# Fitting an antibody Fv to a phage head-tail adapter protein

This site on a phage head-tail adapter protein posed a mixed chemical problem. A loop presented leucine and isoleucine among acids and amides, while nearby strands and helices carried both positive and negative charges. A binder had to cover the greasy side chains without depriving their polar neighbors of hydrogen-bond partners. All structures and binding effects described here came from computer prediction, not from experiment.

Target sequence: MRYKLFYLETEVPTGQKDQLGNDIMKKVLSATAYAGRFTEWTAEDVNLYGRDLTSSTRKMLCNRITPKQAKDAVRVKIDGKYYQIKSVKDLGRWRLLILNGYRL

Starting Fv sequence: VH: QITLKESGPTLVKPTQTLTLTCTVSGFSVTDYEVNWIRQPPGKALEWLGVISKKGKKAYNAAFMSRLTITKDNSKNQVVLTMNNMDPVDTATYYCARTSKRRHGSPLDYWGQGTLVTVSS VL: DIQMTQSPSSLSASVGDRVTITCKASQDLNEYVAWYQQKPGKAPKLLIYDTIRLETGVPDRFSGSGYGTDFTFTISSLQPEDIATYFCQQRHRSITTFGQGTKLEIK

A model of the two together, with the target as the first chain:
Amino acid sequence: MRYKLFYLETEVPTGQKDQLGNDIMKKVLSATAYAGRFTEWTAEDVNLYGRDLTSSTRKMLCNRITPKQAKDAVRVKIDGKYYQIKSVKDLGRWRLLILNGYRL
Amino acid sequence: QITLKESGPTLVKPTQTLTLTCTVSGFSVTDYEVNWIRQPPGKALEWLGVISKKGKKAYNAAFMSRLTITKDNSKNQVVLTMNNMDPVDTATYYCARTSKRRHGSPLDYWGQGTLVTVSS
Amino acid sequence: DIQMTQSPSSLSASVGDRVTITCKASQDLNEYVAWYQQKPGKAPKLLIYDTIRLETGVPDRFSGSGYGTDFTFTISSLQPEDIATYFCQQRHRSITTFGQGTKLEIK
């Protein structure tokens, strides 16, 4: 199964500021689940990016979140578990999310 | 070449006021937060406080009654003042810059530290 | 008022071993953790930020993970130059808190 539903967790300003004048942020989980397609690192990917990255992360593609949503995202929730987004690449119609926590 | 350097007295008598100056180079104190951290010999790091780009401050609650952090933008300096010093305040004092990296506000550059001994 | 409880307080391991150090936050504030290396007589050096990201120039044998209250720092294959004390750090609403430190020795 390469396909999972995930919820997107983003940071949004609360409208309040801390002692230093920084926005106090809160984390908000999306009301909508999105379809994420898990893909395997290929042999070419392992040669290009190295075994350490490819063994510790998972690639997930999504075409239903905007580049802005992906940029503001901090984690995804899949089957009740959270995975931190290590990086996002915008491939045009698709956002490639690299998720930390492959062991699940 | 980003540097921070702590300067001030290395010996202070109990009840006296400690004043340390952090002089920075390679960045402006108007662009970055600067923190003060101390470390008693052989012990853990203790965060003391931070001064923001705009001069706002936050302090560790355990020290806030006797701690003041100020800065002089024209000299690119941040100053720590700590009243009523006690022998338990003997520590190495560091200044450190908060990174502009996105999350967690890590301390990416540190001064070498200065040991302050509080003894009669 | 966040506390970071780091464990173990010290450990001894052989070159090539996998070393794991943990930090536990007193509350789940959904915040990020940084990890620092401090060699004797030196200032701390940032290794990991944003819980999982390596600072520039840090070897990839170092890694971080975790969420919620439980955070882990790992050295995949211990090297002689890794003798140091390691600290975790969290910042919440402008207040920075360090763990107590873990002294790492090589057998």

HC and LC denote the binder's heavy and light chains, each numbered sequentially rather than by an antibody convention. In the starting model, HC V50, S52, K56 and A58 gathered around target L20, as did LC S94. Other LC residues reached target K27, Q84 and K86 on the strands. Each variant was made from, and compared with, the parent sequence, meaning the best design up to that point.

## 1. HC K57R

HC K57R made no appreciable difference to the score, so the parent sequence stood. At this CDR-H2 position, lysine and arginine both only grazed target Q19 and L20, suggesting little to choose between the two cations. Elsewhere, LC N30 lost its hydrogen bonds to target K27 and R75 without evident cost.

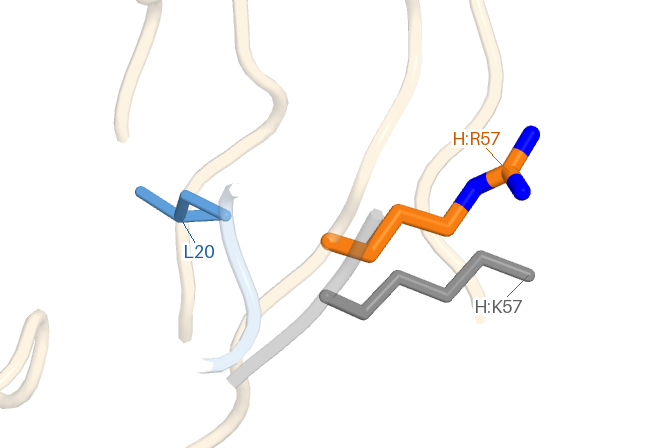
HC K57R beside target L20, with the old side chain in gray, the new one in orange and the target residue in blue. Throughout, dashed lines are the polar contacts of just the one model drawn; the text goes by what most predictions agree on, which may be fewer bonds.

## 2. HC S105Y/LC S94T

The calculation favored HC S105Y/LC S94T, and both mutations entered the parent sequence. In CDR-H3, serine had made no consistent contact, whereas the longer tyrosine rested against target N22. In CDR-L3, serine had hydrogen-bonded to target D18 and touched L20. Threonine, with its extra methyl group, gave up that bond but fitted against D18, Q19 and L20.

New hydrogen bonds also joined the HC K57 backbone to target Q19, LC R53 to the target A73 backbone, and LC S76 to target D52, although some other contacts lapsed. Fuller coverage of the target loop may explain the gain, but neither mutation could be credited alone.

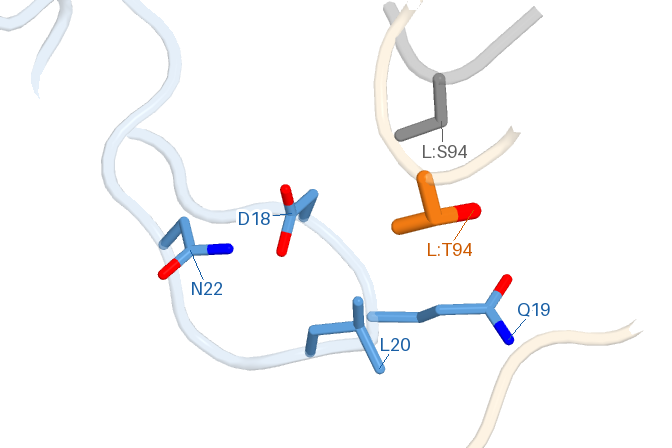
LC S94T with target D18, Q19, L20 and N22.

## 3. HC S52W

HC S52W produced a large predicted loss and was discarded. The CDR-H2 serine had sat against target L20. Tryptophan touched L20, G21 and N22 and hydrogen-bonded to N22, so the contacts alone did not explain the loss. The bulky indole may have crowded the loop, since touching more residues need not mean fitting them better.

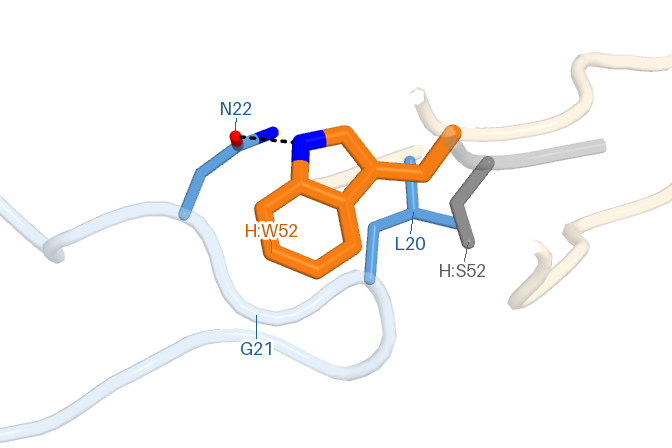
HC S52W with target L20, G21 and N22.

## 4. LC I52D

LC I52D was inferior by the score and was not kept. Isoleucine in CDR-L2 had lain across target Q84, I85 and K86, and aspartate exchanged that packing for a hydrogen bond to target N100. LC Y32 also lost contact with target E11, and LC R53 its bond to target A73. The new bond probably could not repay both the lost nonpolar contact and the cost of stripping water from a carboxylate.

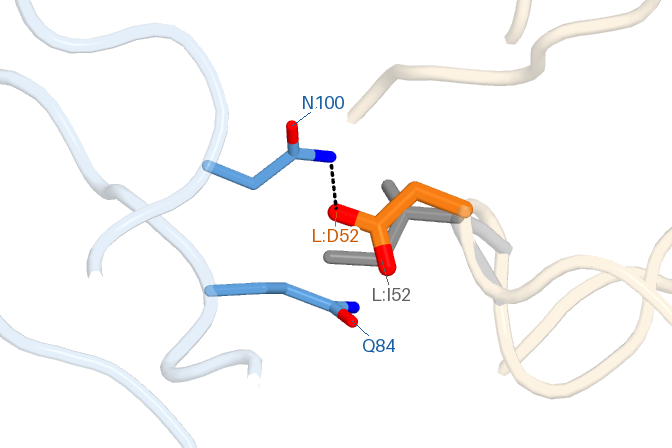
LC I52D with target Q84 and N100, the old binder superimposed on the new pose.

## 5. LC T94V

With LC T94V, predicted affinity was essentially unchanged, and threonine stayed. Valine has nearly the same shape, with a methyl in place of the hydroxyl, and it met the same target residues, D18, Q19 and L20. This suggested that a compact shape mattered more here than the hydroxyl did.

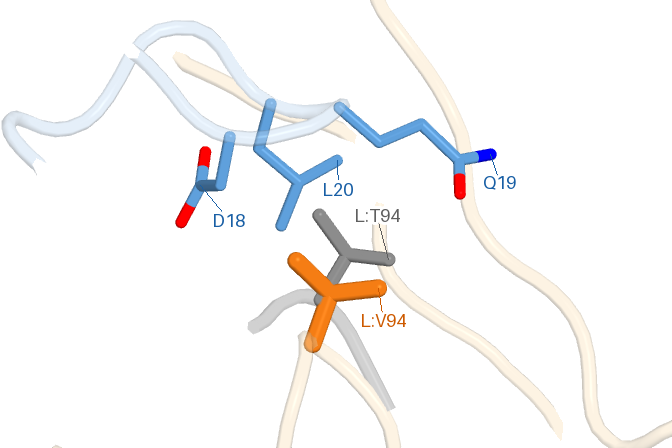
LC T94V with target D18, Q19 and L20.

## 6. LC Y32W

LC Y32W scored about level with the parent sequence and was not adopted. The CDR-L1 tyrosine had hydrogen-bonded to target E11 and leaned on E11, K27 and V74. Tryptophan lay against target M25 and K27 instead. Its neighbor LC E31 gained a salt bridge to target K27 but also approached the like-charged target E11. These and other gains and losses apparently canceled.

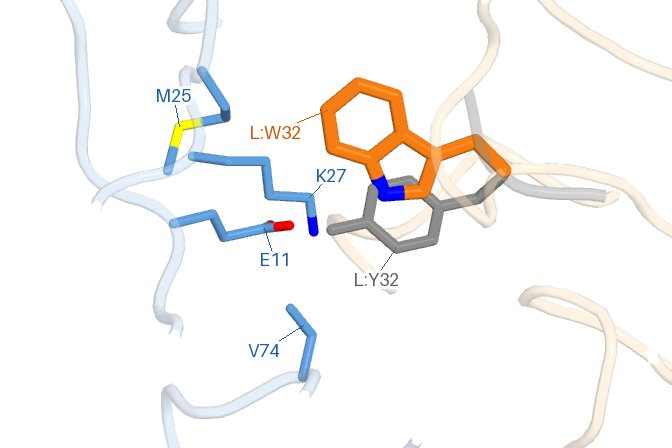
LC Y32W with target E11, M25, K27 and V74.

## 7. LC T94R

LC T94R was expected to reduce affinity and was set aside. Arginine hydrogen-bonded to target Q19 and still touched Q19 and L20, but lost threonine's contact with D18. The bond from the HC K57 backbone to target Q19 also disappeared, as did that from LC R53 to target A73. Given the tolerance for valine, a long, charged side chain seemed a poorer fit to this loop than a compact one.

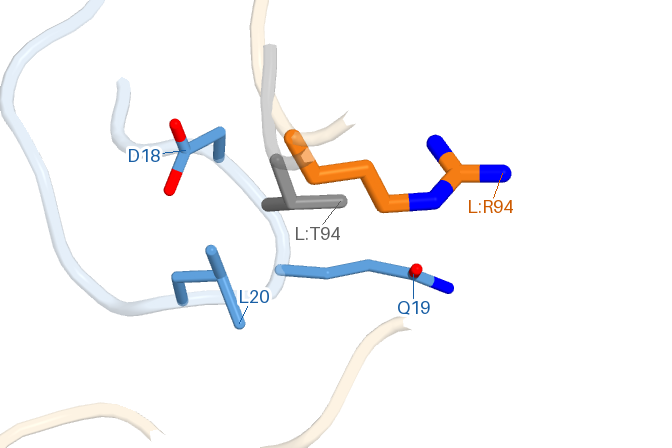
LC T94R with target D18, Q19 and L20.

## 8. HC E33D

The calculation disfavored HC E33D, so glutamate remained. From CDR-H1, it had hydrogen-bonded to target N22, while aspartate only skimmed L20 and N22. LC Y32 also lost its hold on target E11. Because aspartate keeps the charge but is one methylene shorter, insufficient reach was the likely cause.

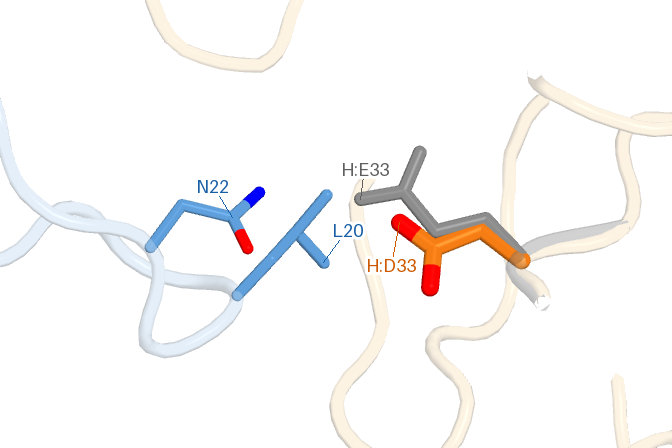
HC E33D with target L20 and N22, the old binder superimposed on the new pose.

## 9. HC A58Y

HC A58Y gave a predicted loss and was dropped. Alanine in CDR-H2 had made only marginal contact with target Q19 and L20. Tyrosine pressed against Q19, but the backbone of adjacent HC K57 lost its hydrogen bond to that same residue. The ring may have displaced a more useful interaction than it supplied.

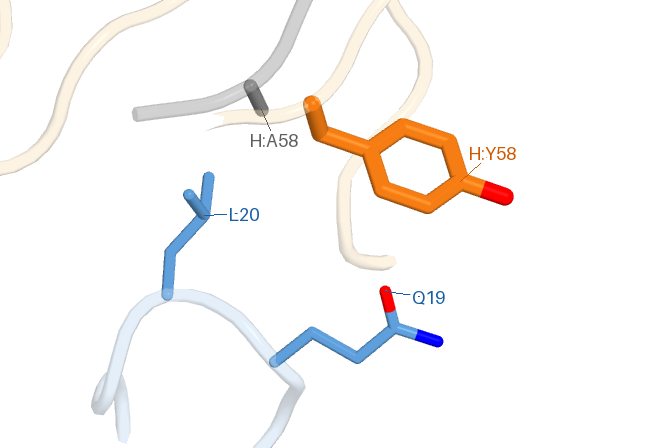
HC A58Y with target Q19 and L20.

## 10. LC N30Q

LC N30Q was superior by the score and joined the parent sequence. The CDR-L1 asparagine had touched target K27 and bonded to it through the backbone. Glutamine, one methylene longer, made a side-chain hydrogen bond instead. LC E31 gained a salt bridge to target K27, despite nearing target E11, and HC H103 settled against target M25. The longer amide plausibly allowed a better polar arrangement around the lysine, even though LC Y32 no longer packed there.

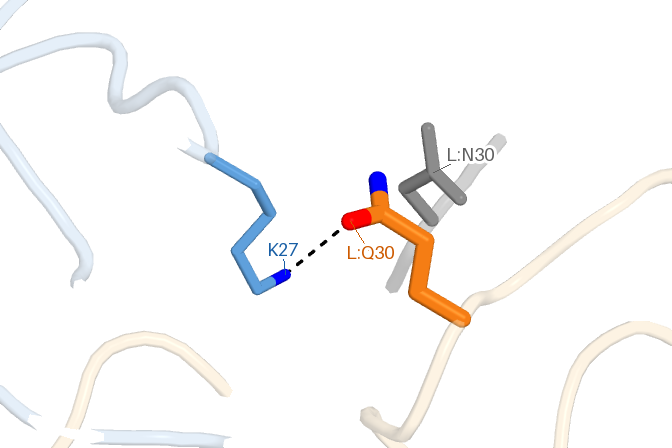
LC N30Q with target K27.

## 11. LC R53N

The calculation was largely indifferent to LC R53N, and arginine was retained. In the current parent sequence, this CDR-L2 residue hydrogen-bonded to the backbone of target I85 and K86, whereas asparagine scarcely reached K86. Framework bonds from LC G66 to target Q84 and from LC S76 to target D52 vanished too. The contacts did not explain why these losses were tolerated.

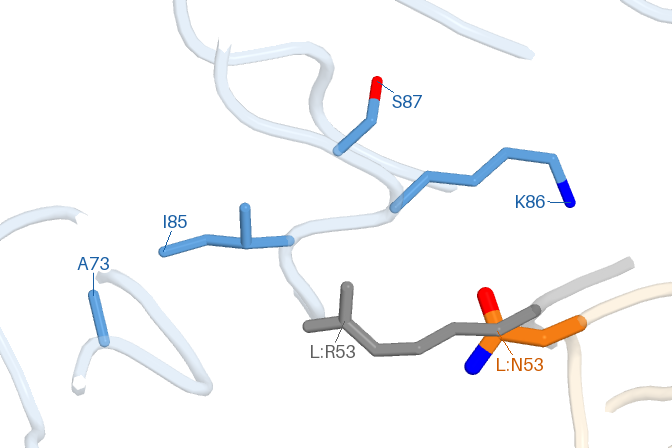
LC R53N with target A73, I85, K86 and S87.

## 12. HC E33N/HC S52I

HC E33N/HC S52I was strongly disfavored by the calculation and went no further. Glutamate had bonded to target N22 and serine had touched target L20, but the variant could not be placed reliably on the target, leaving its contacts unknown. Earlier mutations at each position had also fared poorly, so either change, or both, could have been responsible.

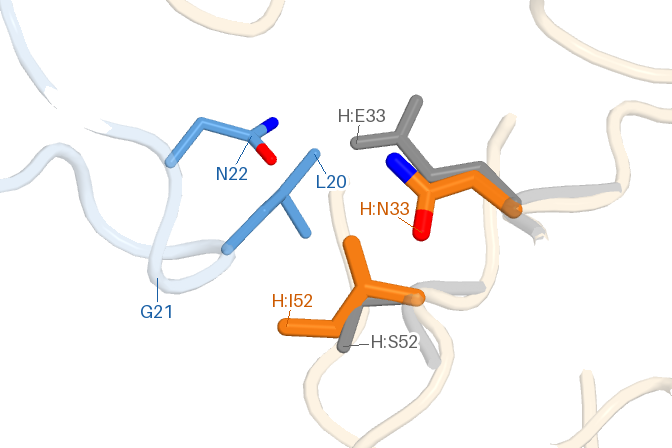
HC E33N/HC S52I with target L20, G21 and N22, the variant superimposed on the earlier design's pose.

## 13. LC T51I

Predicted affinity fell with LC T51I, leaving the parent sequence unchanged. Both threonine and isoleucine only brushed target Q84 from CDR-L2, so the direct contacts offered little explanation. Elsewhere, LC Q30 traded its side-chain bond to target K27 for a backbone bond, and HC H103 left target M25. The larger, nonpolar residue may have acted indirectly by shifting neighboring loops.

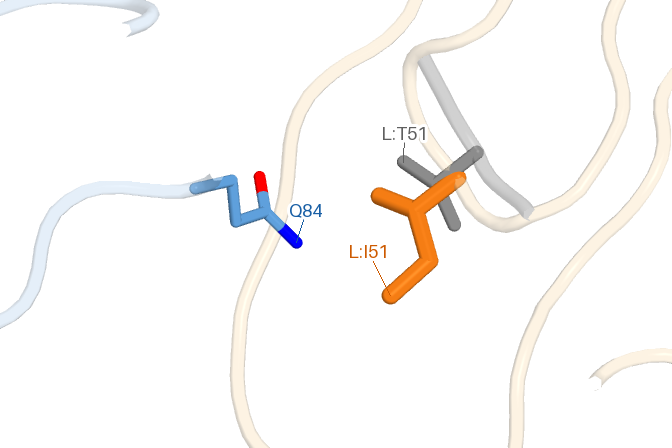
LC T51I with target Q84.

## 14. LC T51S

LC T51S brought a predicted gain and was carried forward. Where threonine had hardly met target Q84, serine formed a hydrogen bond to it. LC S76 gained packing against target D52, while LC Y67 lost contact with target Q84. Removing the methyl group probably freed the hydroxyl to orient toward its partner, consistent with the loss seen for the bulkier isoleucine, which has no hydroxyl.

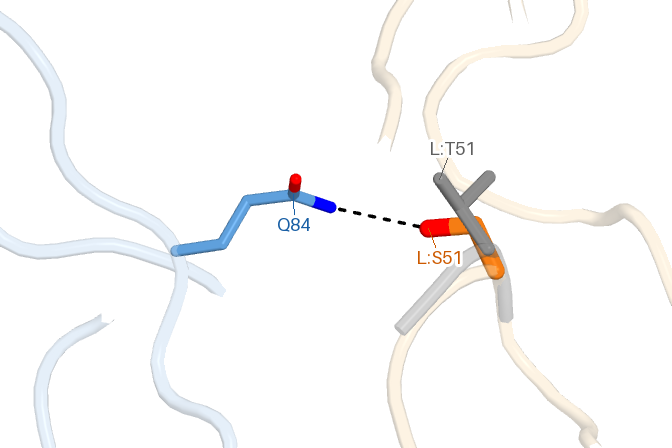
LC T51S with target Q84.

## 15. LC R93K

LC R93K was roughly neutral by the score and was not taken up. The CDR-L3 arginine had rested on target I24, while lysine found no lasting partner. That contact therefore seemed to contribute little, at least when the positive charge was preserved.

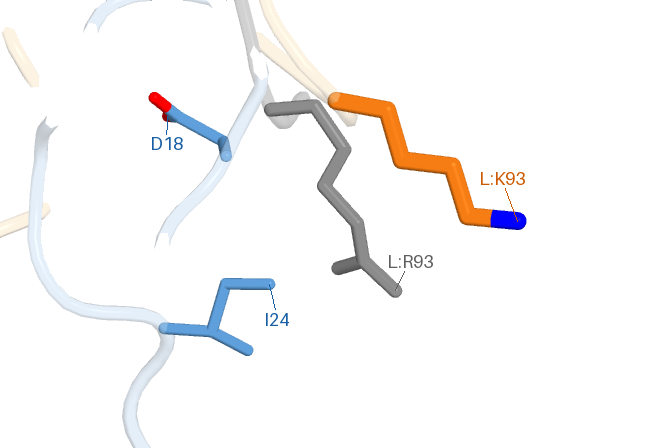
LC R93K with target D18 and I24.

## 16. LC Q30L

LC Q30L was expected to reduce affinity, and glutamine stayed. Leucine preserved the packing against target K27 but could not form the hydrogen bond. Since the two side chains are similar in size, the comparison pointed to the value of an amide able to accept a bond from the lysine's ammonium group.

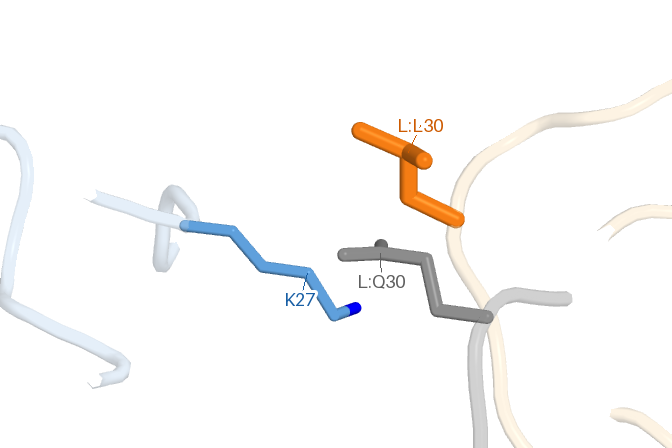
LC Q30L with target K27.

## The final design

The best design was variant 14, which carried HC S105Y/LC N30Q/LC T51S/LC S94T. It was far superior to the starting Fv by the score, and its interface was predicted with confidence.

Final Fv sequence: VH: QITLKESGPTLVKPTQTLTLTCTVSGFSVTDYEVNWIRQPPGKALEWLGVISKKGKKAYNAAFMSRLTITKDNSKNQVVLTMNNMDPVDTATYYCARTSKRRHGYPLDYWGQGTLVTVSS VL: DIQMTQSPSSLSASVGDRVTITCKASQDLQEYVAWYQQKPGKAPKLLIYDSIRLETGVPDRFSGSGYGTDFTFTISSLQPEDIATYFCQQRHRTITTFGQGTKLEIK

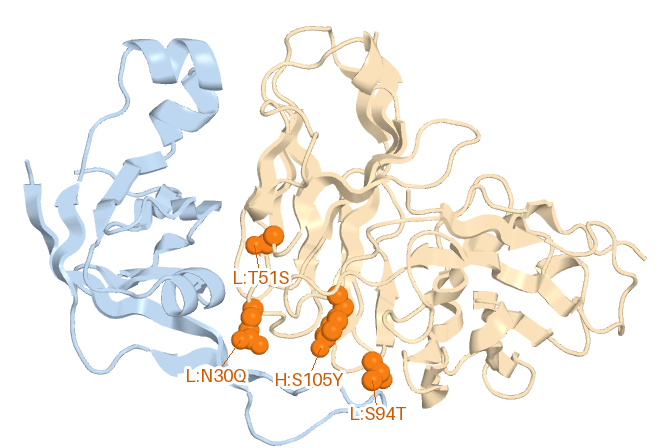
The whole final complex, with the target in pale blue, the binder in pale orange and the side chains that differ from the start as orange spheres.

## What this target wants from a binder

At the target loop from D18 to N22, the predictions favored compact side chains around L20: serine at HC 52, alanine at HC 58, and threonine or valine at LC 94. Target N22 was served by longer residues, namely glutamate at HC 33 and tyrosine at HC 105, although the tyrosine's contribution was never isolated.

Along the strands, they favored glutamine at LC 30 to bond with target K27, serine at LC 51 to bond with target Q84, and nonpolar isoleucine at LC 52 to lie across target Q84 and K86. LC 32, LC 53, LC 93 and HC 57 each tolerated the one substitution tried.

The predictions argued against bulk at HC 52, HC 58 or LC 51, a long cation at LC 94, a shorter acid at HC 33, a carboxylate at LC 52, and loss of the amide at LC 30. Several of these mutations made new contacts and still lost ground, so matching a side chain's size, reach and polarity to its position appeared to matter more than adding contacts.